Exploring a minibinder for the bacterial Veg protein

The starting design is a 90-residue minibinder that sits with its four strands against a largely strand-built face of the target, the bacterial Veg protein. Everything said here about structures and binding comes from computation, not from measurement.

Target sequence: MPTTIAQIKEKMEDQIGSKITLVAQTGRKRQTEHTGVLSELYPAVFVVDLEDADHSFDRVSYSYTDILTHTVEVEFL

Starting binder sequence: PSPEELIQKELVEELKANGQEIEGEAKVRGDDVTVWLSMLPKDFERLKSRIEANKDLRVKIQEPSEGNFVFFMKEKDFNEFIKILREVMQ

Predicted complex (target, then binder):
């Protein structure tokens, strides 16, 4: 995984439209795992269209800093 | 011009007219509009208050990082969103 914001953004640019797995740290010893599509990039944040078992999609945003600090981990499928 | 180009143009014109360092970008996918704004918390609180006061406006708001705000809405709601933004930024 890239080690600078610029490298993270470049990797993400190559992956727009790709299905990804997100692991987000939501508290002490708590994490959530989601699968979705990397749909949009903005200068400081990115948007993922989350998949839902009931066939609805939620849209959620994260900062590139969250990847840098490992608060959110992204795996490209 | 595509709907995305028109929406982006309106956003850029509003941000430019304000004369402050507020950055923003919008994207359109189908009838879904996403707007990212980088703005001061005090400006955001006024914007949020006005959006929430409008019962007919459907905008989902997230703050993925400090000072970075993401607004999800339908294309039909964008005109009212931009009107409110203009009023807040005056």
């Amino acid at each position: 995984m890239p080690t600078t914001i610029a490298q993270i953004k470049e990797k993400m640019e190559d992956q727009i439209g790709s299905k990804i797995t997100l692991v987000a740290q939501t508290g002490r010893k708590r994490q959530t795992e989601h699968t979705g599509v990397l749909s949009e990039l903005y200068p400081a944040v990115f948007v993922v269209d989350l998949e839902d078992a009931d066939h609805s999609f939620d849209r959620v945003s994260y900062s590139y800093t969250d990847i840098l600090t490992h608060t959110v981990e992204v795996e490209f499928l | 011009p595509s709907p995305e180009e028109l929406i982006q143009k309106e956003l850029v014109e509003e941000l430019k007219a304000n004369g402050q360092e507020i950055e923003g970008e919008a994207k359109v996918r189908g009838d879904d509009v996403t707007v990212w704004l980088s703005m001061l918390p005090k400006d955001f609180e006024r914007l949020k208050s006005r959006i929430e006061a409008n019962k007919d406006l459907r905008v989902k708001i997230q703050e993925p990082s400090e000072g970075n705000f993401v607004f999800f809405m339908k294309e039909k709601d964008f005109n009212e969103f931009i009107k409110i933004l203009r009023e807040v930024m005056q």

On one side of the interface, binder E25, K27, T34 and W36 gather around target Y42, and binder R29 forms a salt bridge with target D49. On the other, binder K60 and Q62 hydrogen-bond to the target strand carrying R59 and S61. Binder W36, P64 and N68 rest against target V45, while binder V70 meets target S61 and binder F72 covers target V47 and R59.

Each step makes substitutions in the current lead, the best design up to that point, and is compared with it.

Step 1. What happens when the binder takes R to T at position 29, D to Q at 32, Q to P at 62 and P to R at 64? Result: The modelled interaction gets much weaker, and the starting design remains the lead. Binder T29 loses the bonds that arginine made to target S39 and D49, while Q32 settles against target F57. Binder P62, with no hydrogen to donate, gives up the bonds to target R59 and S61, and R64 leaves target V45, S61 and Y62 to graze D66 and T71. With so much disturbed, no single substitution can be blamed.

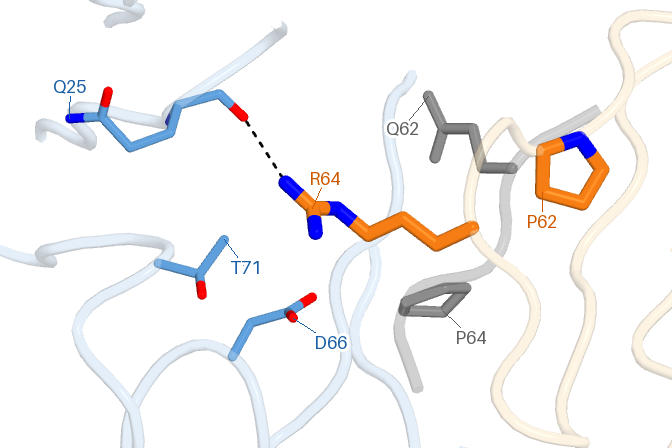
P to R at position 64 and Q to P at 62 near target Q25, D66 and T71, with the old binder laid onto the new pose, old side chains gray, new ones orange and target residues blue. Throughout, dashed lines are the polar contacts of just the one model drawn; a bond that most other predictions lack is treated as absent in the text.

Step 2. How does the binder respond to K to A at position 27, R to K at 29, Q to Y at 62 and F to M at 72, all in its strands? Result: Predicted binding is sharply reduced, and the set is dropped. The variant cannot be placed reliably on the target, so its contacts are unknown. The replaced residues touched target E40, Y42, D49, R59 and S61, among others, so support may have gone from both sides of the interface.

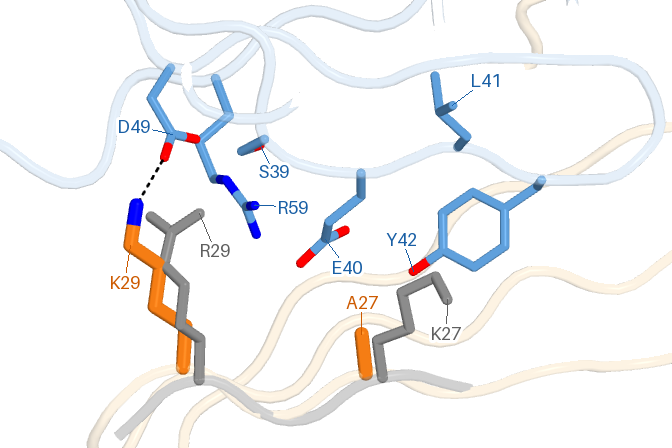
R to K at position 29 and K to A at 27, with target S39, E40, Y42, D49 and R59.

Step 3. What does Q to N at position 62, in the binder's third strand, do alone? Result: It is predicted to impair binding, so glutamine stays. Asparagine carries the same amide on a side chain one carbon shorter. It still hydrogen-bonds to target S61, backbone included, but no longer to the backbone of R59. The shorter reach may make for a poorer fit along this strand.

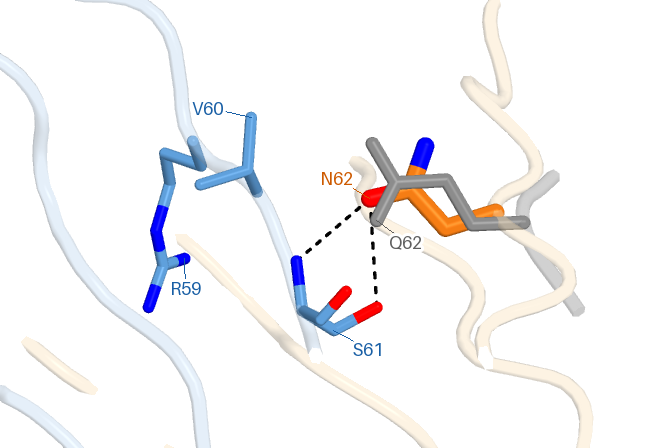
Q to N at position 62, with target R59, V60 and S61.

Step 4. What about L to E at position 6, in the binder's first helix? Result: Predicted binding is essentially unchanged, and the lead keeps leucine. Neither residue makes lasting contact with the target, which probably explains why trading a hydrophobic side chain for a charged one matters so little.

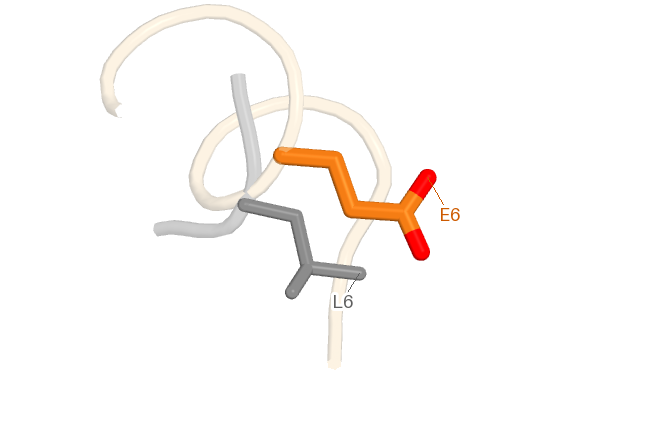
L to E at position 6, with no target residue near enough to draw.

Step 5. How does N to M at position 68, in the binder's fourth strand, fare? Result: The modelled interaction gets weaker, and the substitution is set aside. Asparagine lies against target V45, whereas methionine meets the neighbouring A44. A hydrophobic side chain might seem a natural partner for valine, but this one may be too long to occupy the same spot.

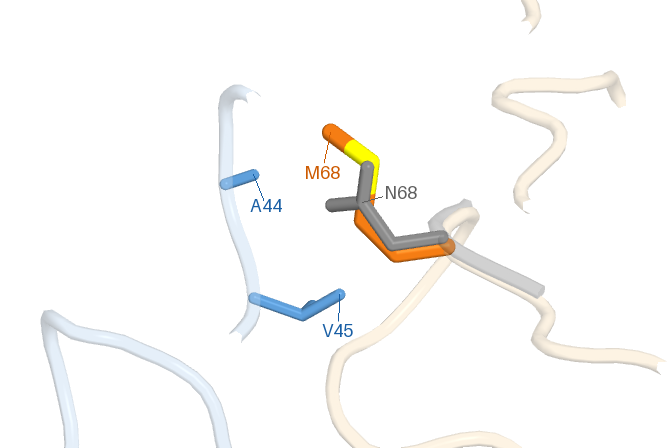
N to M at position 68, with target A44 and V45.

Step 6. What follows from Q to R at position 62? Result: This is predicted to weaken binding, leaving the lead as it is. Arginine keeps the hydrogen bond to the backbone of target R59 but loses those to S61, the reverse of step 3. Glutamine's length, together with an amide that both donates and accepts hydrogen bonds, seems to suit this site better than either replacement.

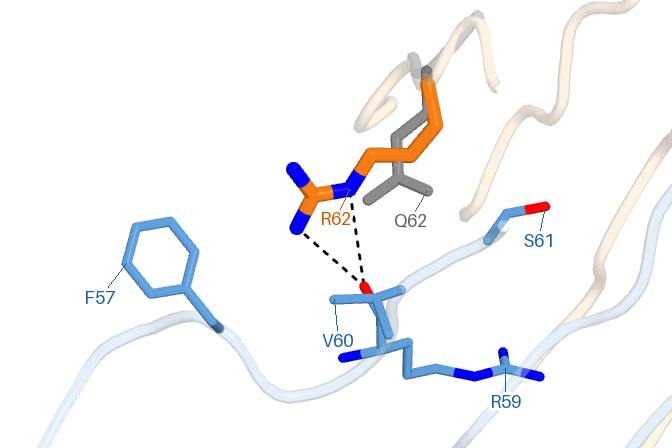
Q to R at position 62, with target F57, R59, V60 and S61.

Step 7. What is the effect of K to Y at position 27, in the binder's first strand? Result: Predicted binding stays about the same, and lysine is retained. Tyrosine still lies against target E40 but loses touch with Y42. Nearby, binder E25 picks up target P43 and binder D32 picks up target R59. The positive charge at 27 appears dispensable.

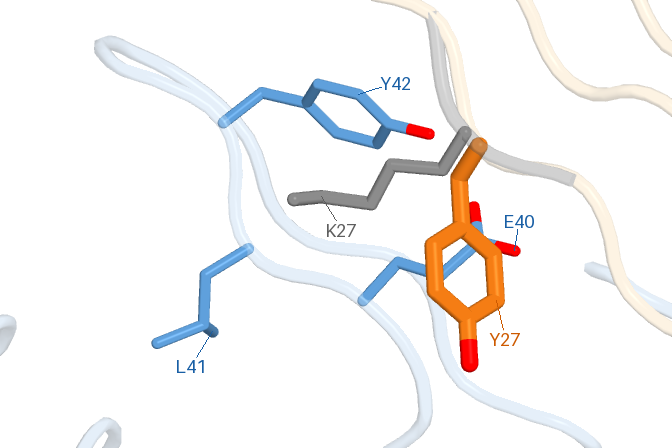
K to Y at position 27, with target E40, L41 and Y42.

Step 8. And K to R at position 27, which preserves the charge? Result: The modelled interaction is neither clearly stronger nor weaker, so the lead stands. Arginine keeps the contacts with target E40 and Y42 and adds a hydrogen bond to the backbone of L41, while binder E25 again reaches target P43. An extra hydrogen bond need not pay off, perhaps because it only replaces one made with water.

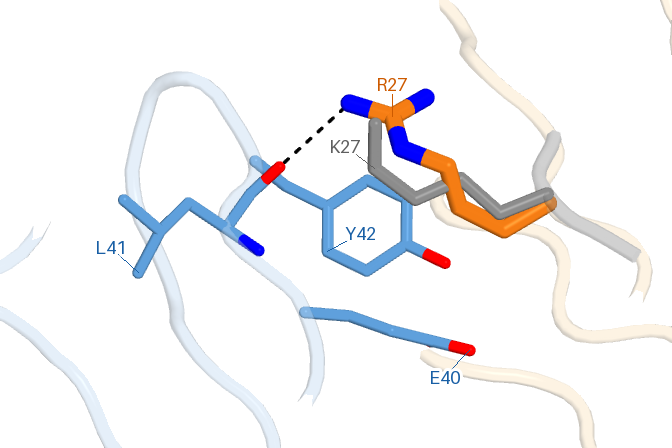
K to R at position 27, with target E40, L41 and Y42.

Step 9. What if the charge is reversed, with K to D at position 27? Result: There is little change in predicted binding, and aspartate is not adopted. It sits near the like charge of target E40 but hydrogen-bonds to Y42. Binder R29 gains a salt bridge with E40, while binder T34 loses its hydrogen bond to E40 and binder W36 slips off target V45. These shifts may cancel, and position 27 looks tolerant of very different chemistry.

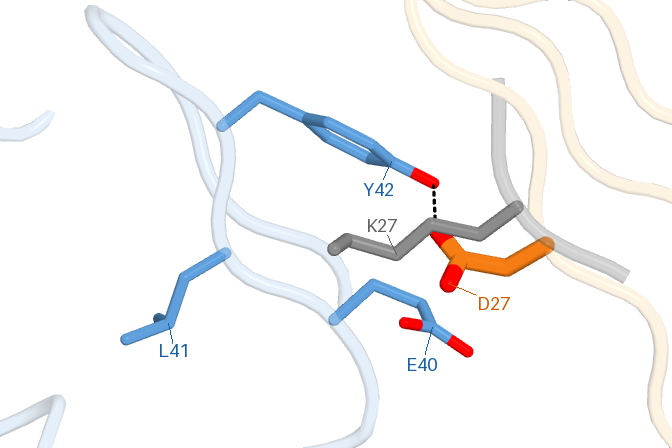
K to D at position 27, with target E40, L41 and Y42.

Step 10. How does the binder handle N to Y at position 68? Result: The substitution is predicted to impair binding severely and is discarded. Like methionine, tyrosine contacts target A44 in place of V45. Further along, binder Q62 loses its bond to the backbone of target R59 and binder K60 meets target F57, suggesting that the bulky ring shifts the way the proteins sit together.

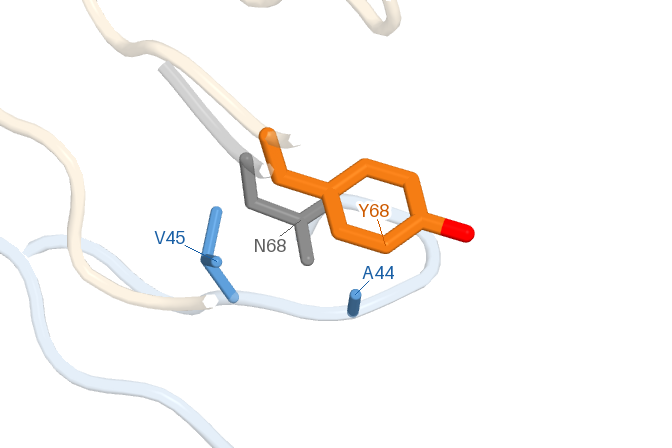
N to Y at position 68, with target A44 and V45.

Step 11. What does N to R at position 68 bring? Result: Predicted binding falls steeply, so asparagine stays. Arginine also trades target V45 for A44. Since hydrophobic, aromatic and charged replacements all make this move and all do worse, their larger size is the likeliest shared problem.

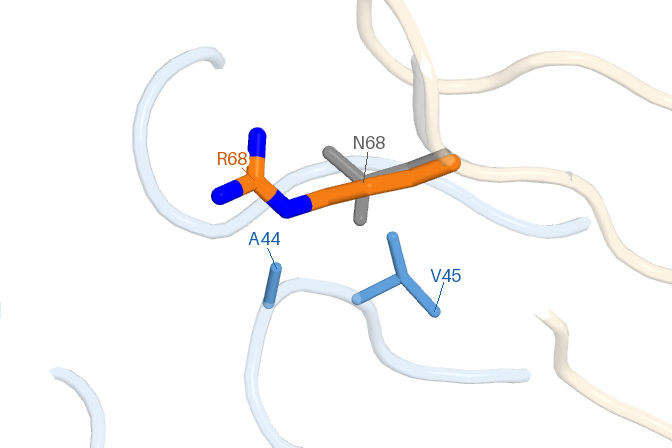
N to R at position 68, with target A44 and V45.

Step 12. What comes of P to N at position 64, in a binder loop? Result: Predicted binding is about level, and the lead keeps proline. Asparagine preserves the contacts with target V45, S61 and Y62 and adds hydrogen bonds to S61. Binder S65 and E66 gain bonds to target S63 and T65, respectively, while binder Q62 loses its bond to the backbone of target R59. The new bonds may only offset that loss and the loss of proline's rigidity.

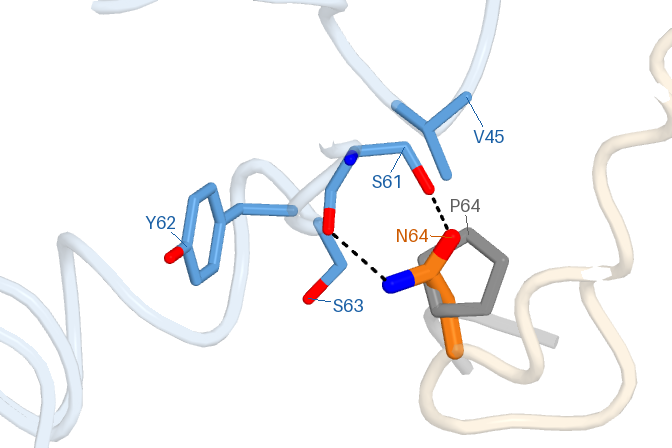
P to N at position 64, with target V45, S61, Y62 and S63.

Step 13. What about Q to I at position 8, in the binder's first helix? Result: The modelled interaction gets stronger, and this variant becomes the current lead. Neither residue has a lasting contact with the target. Binder E25 gains target P43, but it did so in steps 7 and 8 without benefit, so the contacts do not explain the outcome. An effect on the binder's own fold is possible.

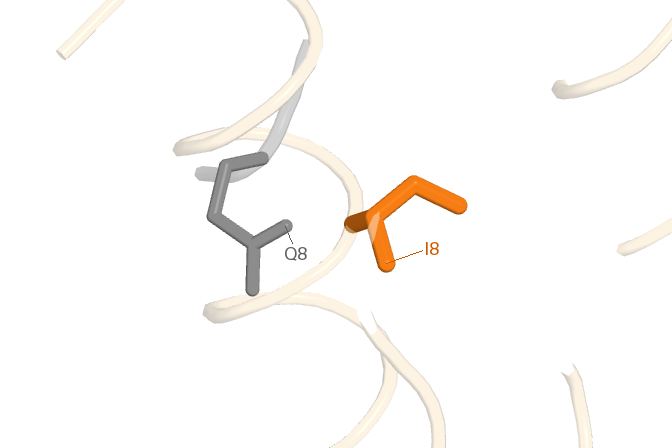
Q to I at position 8, with no target residue near enough to draw.

Step 14. What happens with Q to R at position 20, E to G at 25, P to R at 41 and E to K at 75? Result: Predicted binding is improved, and all four carry forward in the new lead. Binder positions 20, 41 and 75, in a loop and two helices, stay clear of the target, and G25 only brushes target Y42, where glutamate lay against Y42 and P43. Target R59 gains a salt bridge with binder D32 and a hydrogen bond with the backbone of binder V33, and it is no longer close to the like charge of binder R29. Binder Q62 loses its bond to the R59 backbone, so that bond is evidently not essential. The better pairing around R59 may explain the gain, but no one substitution can be credited.

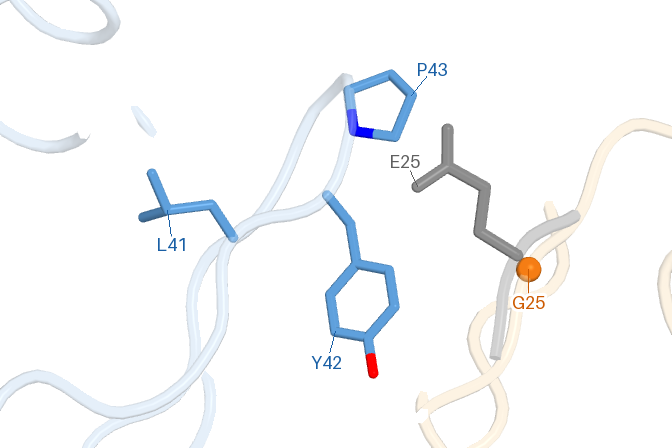
E to G at position 25, with target L41, Y42 and P43.

Step 15. How does this lead take R to H at position 29, D to S at 32, K to S at 60 and Q to N at 62? Result: The set is predicted to weaken binding greatly and is not kept. Binder H29 hydrogen-bonds to target E40 but lacks arginine's salt bridges with E40 and D49. Binder S32 and S60 give up salt bridges with target R59 and D58, respectively, and N62 loses the bond to the backbone of target S61. The backbones of binder V33 and M73 also release R59. Stripping out matched charges is a plausible cause, though N62 was already unfavorable alone.

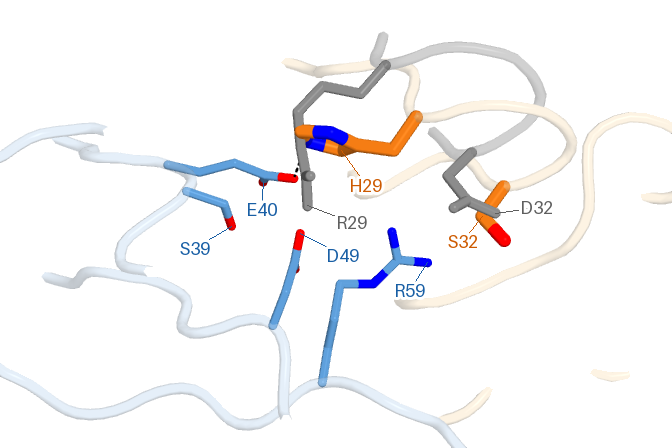
R to H at position 29 and D to S at 32, with target S39, E40, D49 and R59.

Step 16. What do R to K at position 29, T to K at 34, Q to N at 62 and F to Q at 72 do together? Result: The modelled interaction gets far weaker, and the lead is unchanged. No dependable binding position emerges. In the lead, binder T34 hydrogen-bonds to target E40 and R59, and binder F72 covers target V47, R59 and V60. A lysine near R59 and a polar side chain over the valines could both be costly, but their effects cannot be separated from the rest.

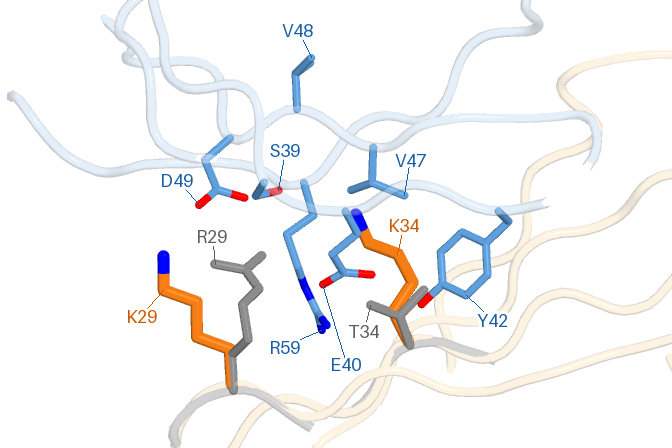
T to K at position 34 and R to K at 29, with the variant laid onto the earlier design's pose beside target E40, Y42, V47, D49 and R59.

Step 17. What is the outcome of G to F at position 25, T to H at 34, N to V at 68 and M to D at 73? Result: Predicted binding is greatly reduced, and none of these is kept. The prediction leaves it uncertain where the variant sits. Rings at binder positions 25 and 34 might crowd target Y42, and aspartate might unsettle the binder strand where the M73 backbone bonds to target R59. Valine at 68, which lay against target V45 as asparagine, cannot be judged in this company.

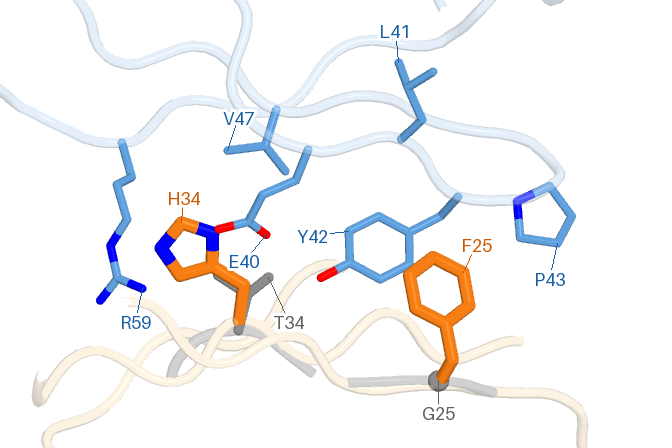
T to H at position 34 and G to F at 25, with the variant laid onto the earlier design's pose beside target E40, Y42, P43 and R59.

The best design overall comes from step 14. It carries Q to I at position 8, Q to R at 20, E to G at 25, P to R at 41 and E to K at 75. Its interface is modelled with confidence, and it is predicted to bind far better than the starting design.

Final binder sequence: PSPEELIIKELVEELKANGREIEGGAKVRGDDVTVWLSMLRKDFERLKSRIEANKDLRVKIQEPSEGNFVFFMKKKDFNEFIKILREVMQ

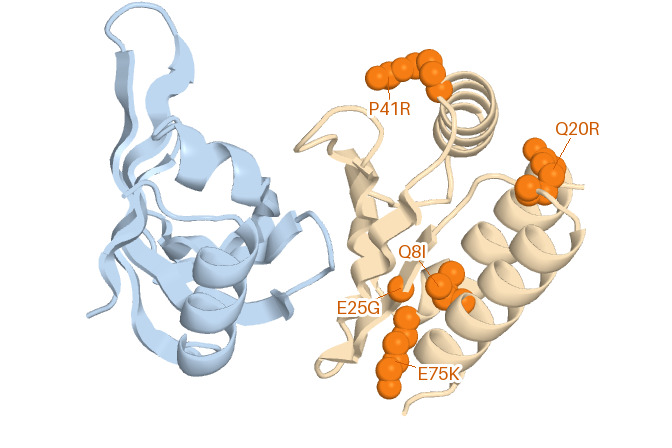
The whole final complex, with the target pale blue, the binder pale orange and the side chains that differ from the start shown as orange spheres.

For this target, the predictions favor a binder sheet that pairs charges and covers a hydrophobic patch. Binder R29 meets target E40 and D49, binder K60 meets target D58, and binder D32 meets target R59, which also bonds to binder T34 and the binder's backbone. The aromatic binder residues W36 and F72 cover target Y42, P43, V45, V47 and V60, and V70 lies against target S61. These roles are inferred from the modelled contacts, since none of these residues is changed alone.

Single substitutions give firmer guidance. The predictions favor glutamine at binder position 62, bonded to target S61, and a compact asparagine at 68 against target V45. Position 64 accepts proline or asparagine, position 27 accepts varied side chains, and isoleucine is favored at 8, away from the interface. They argue against large side chains at 68, asparagine or arginine at 62, and replacing several of the main contact residues at once.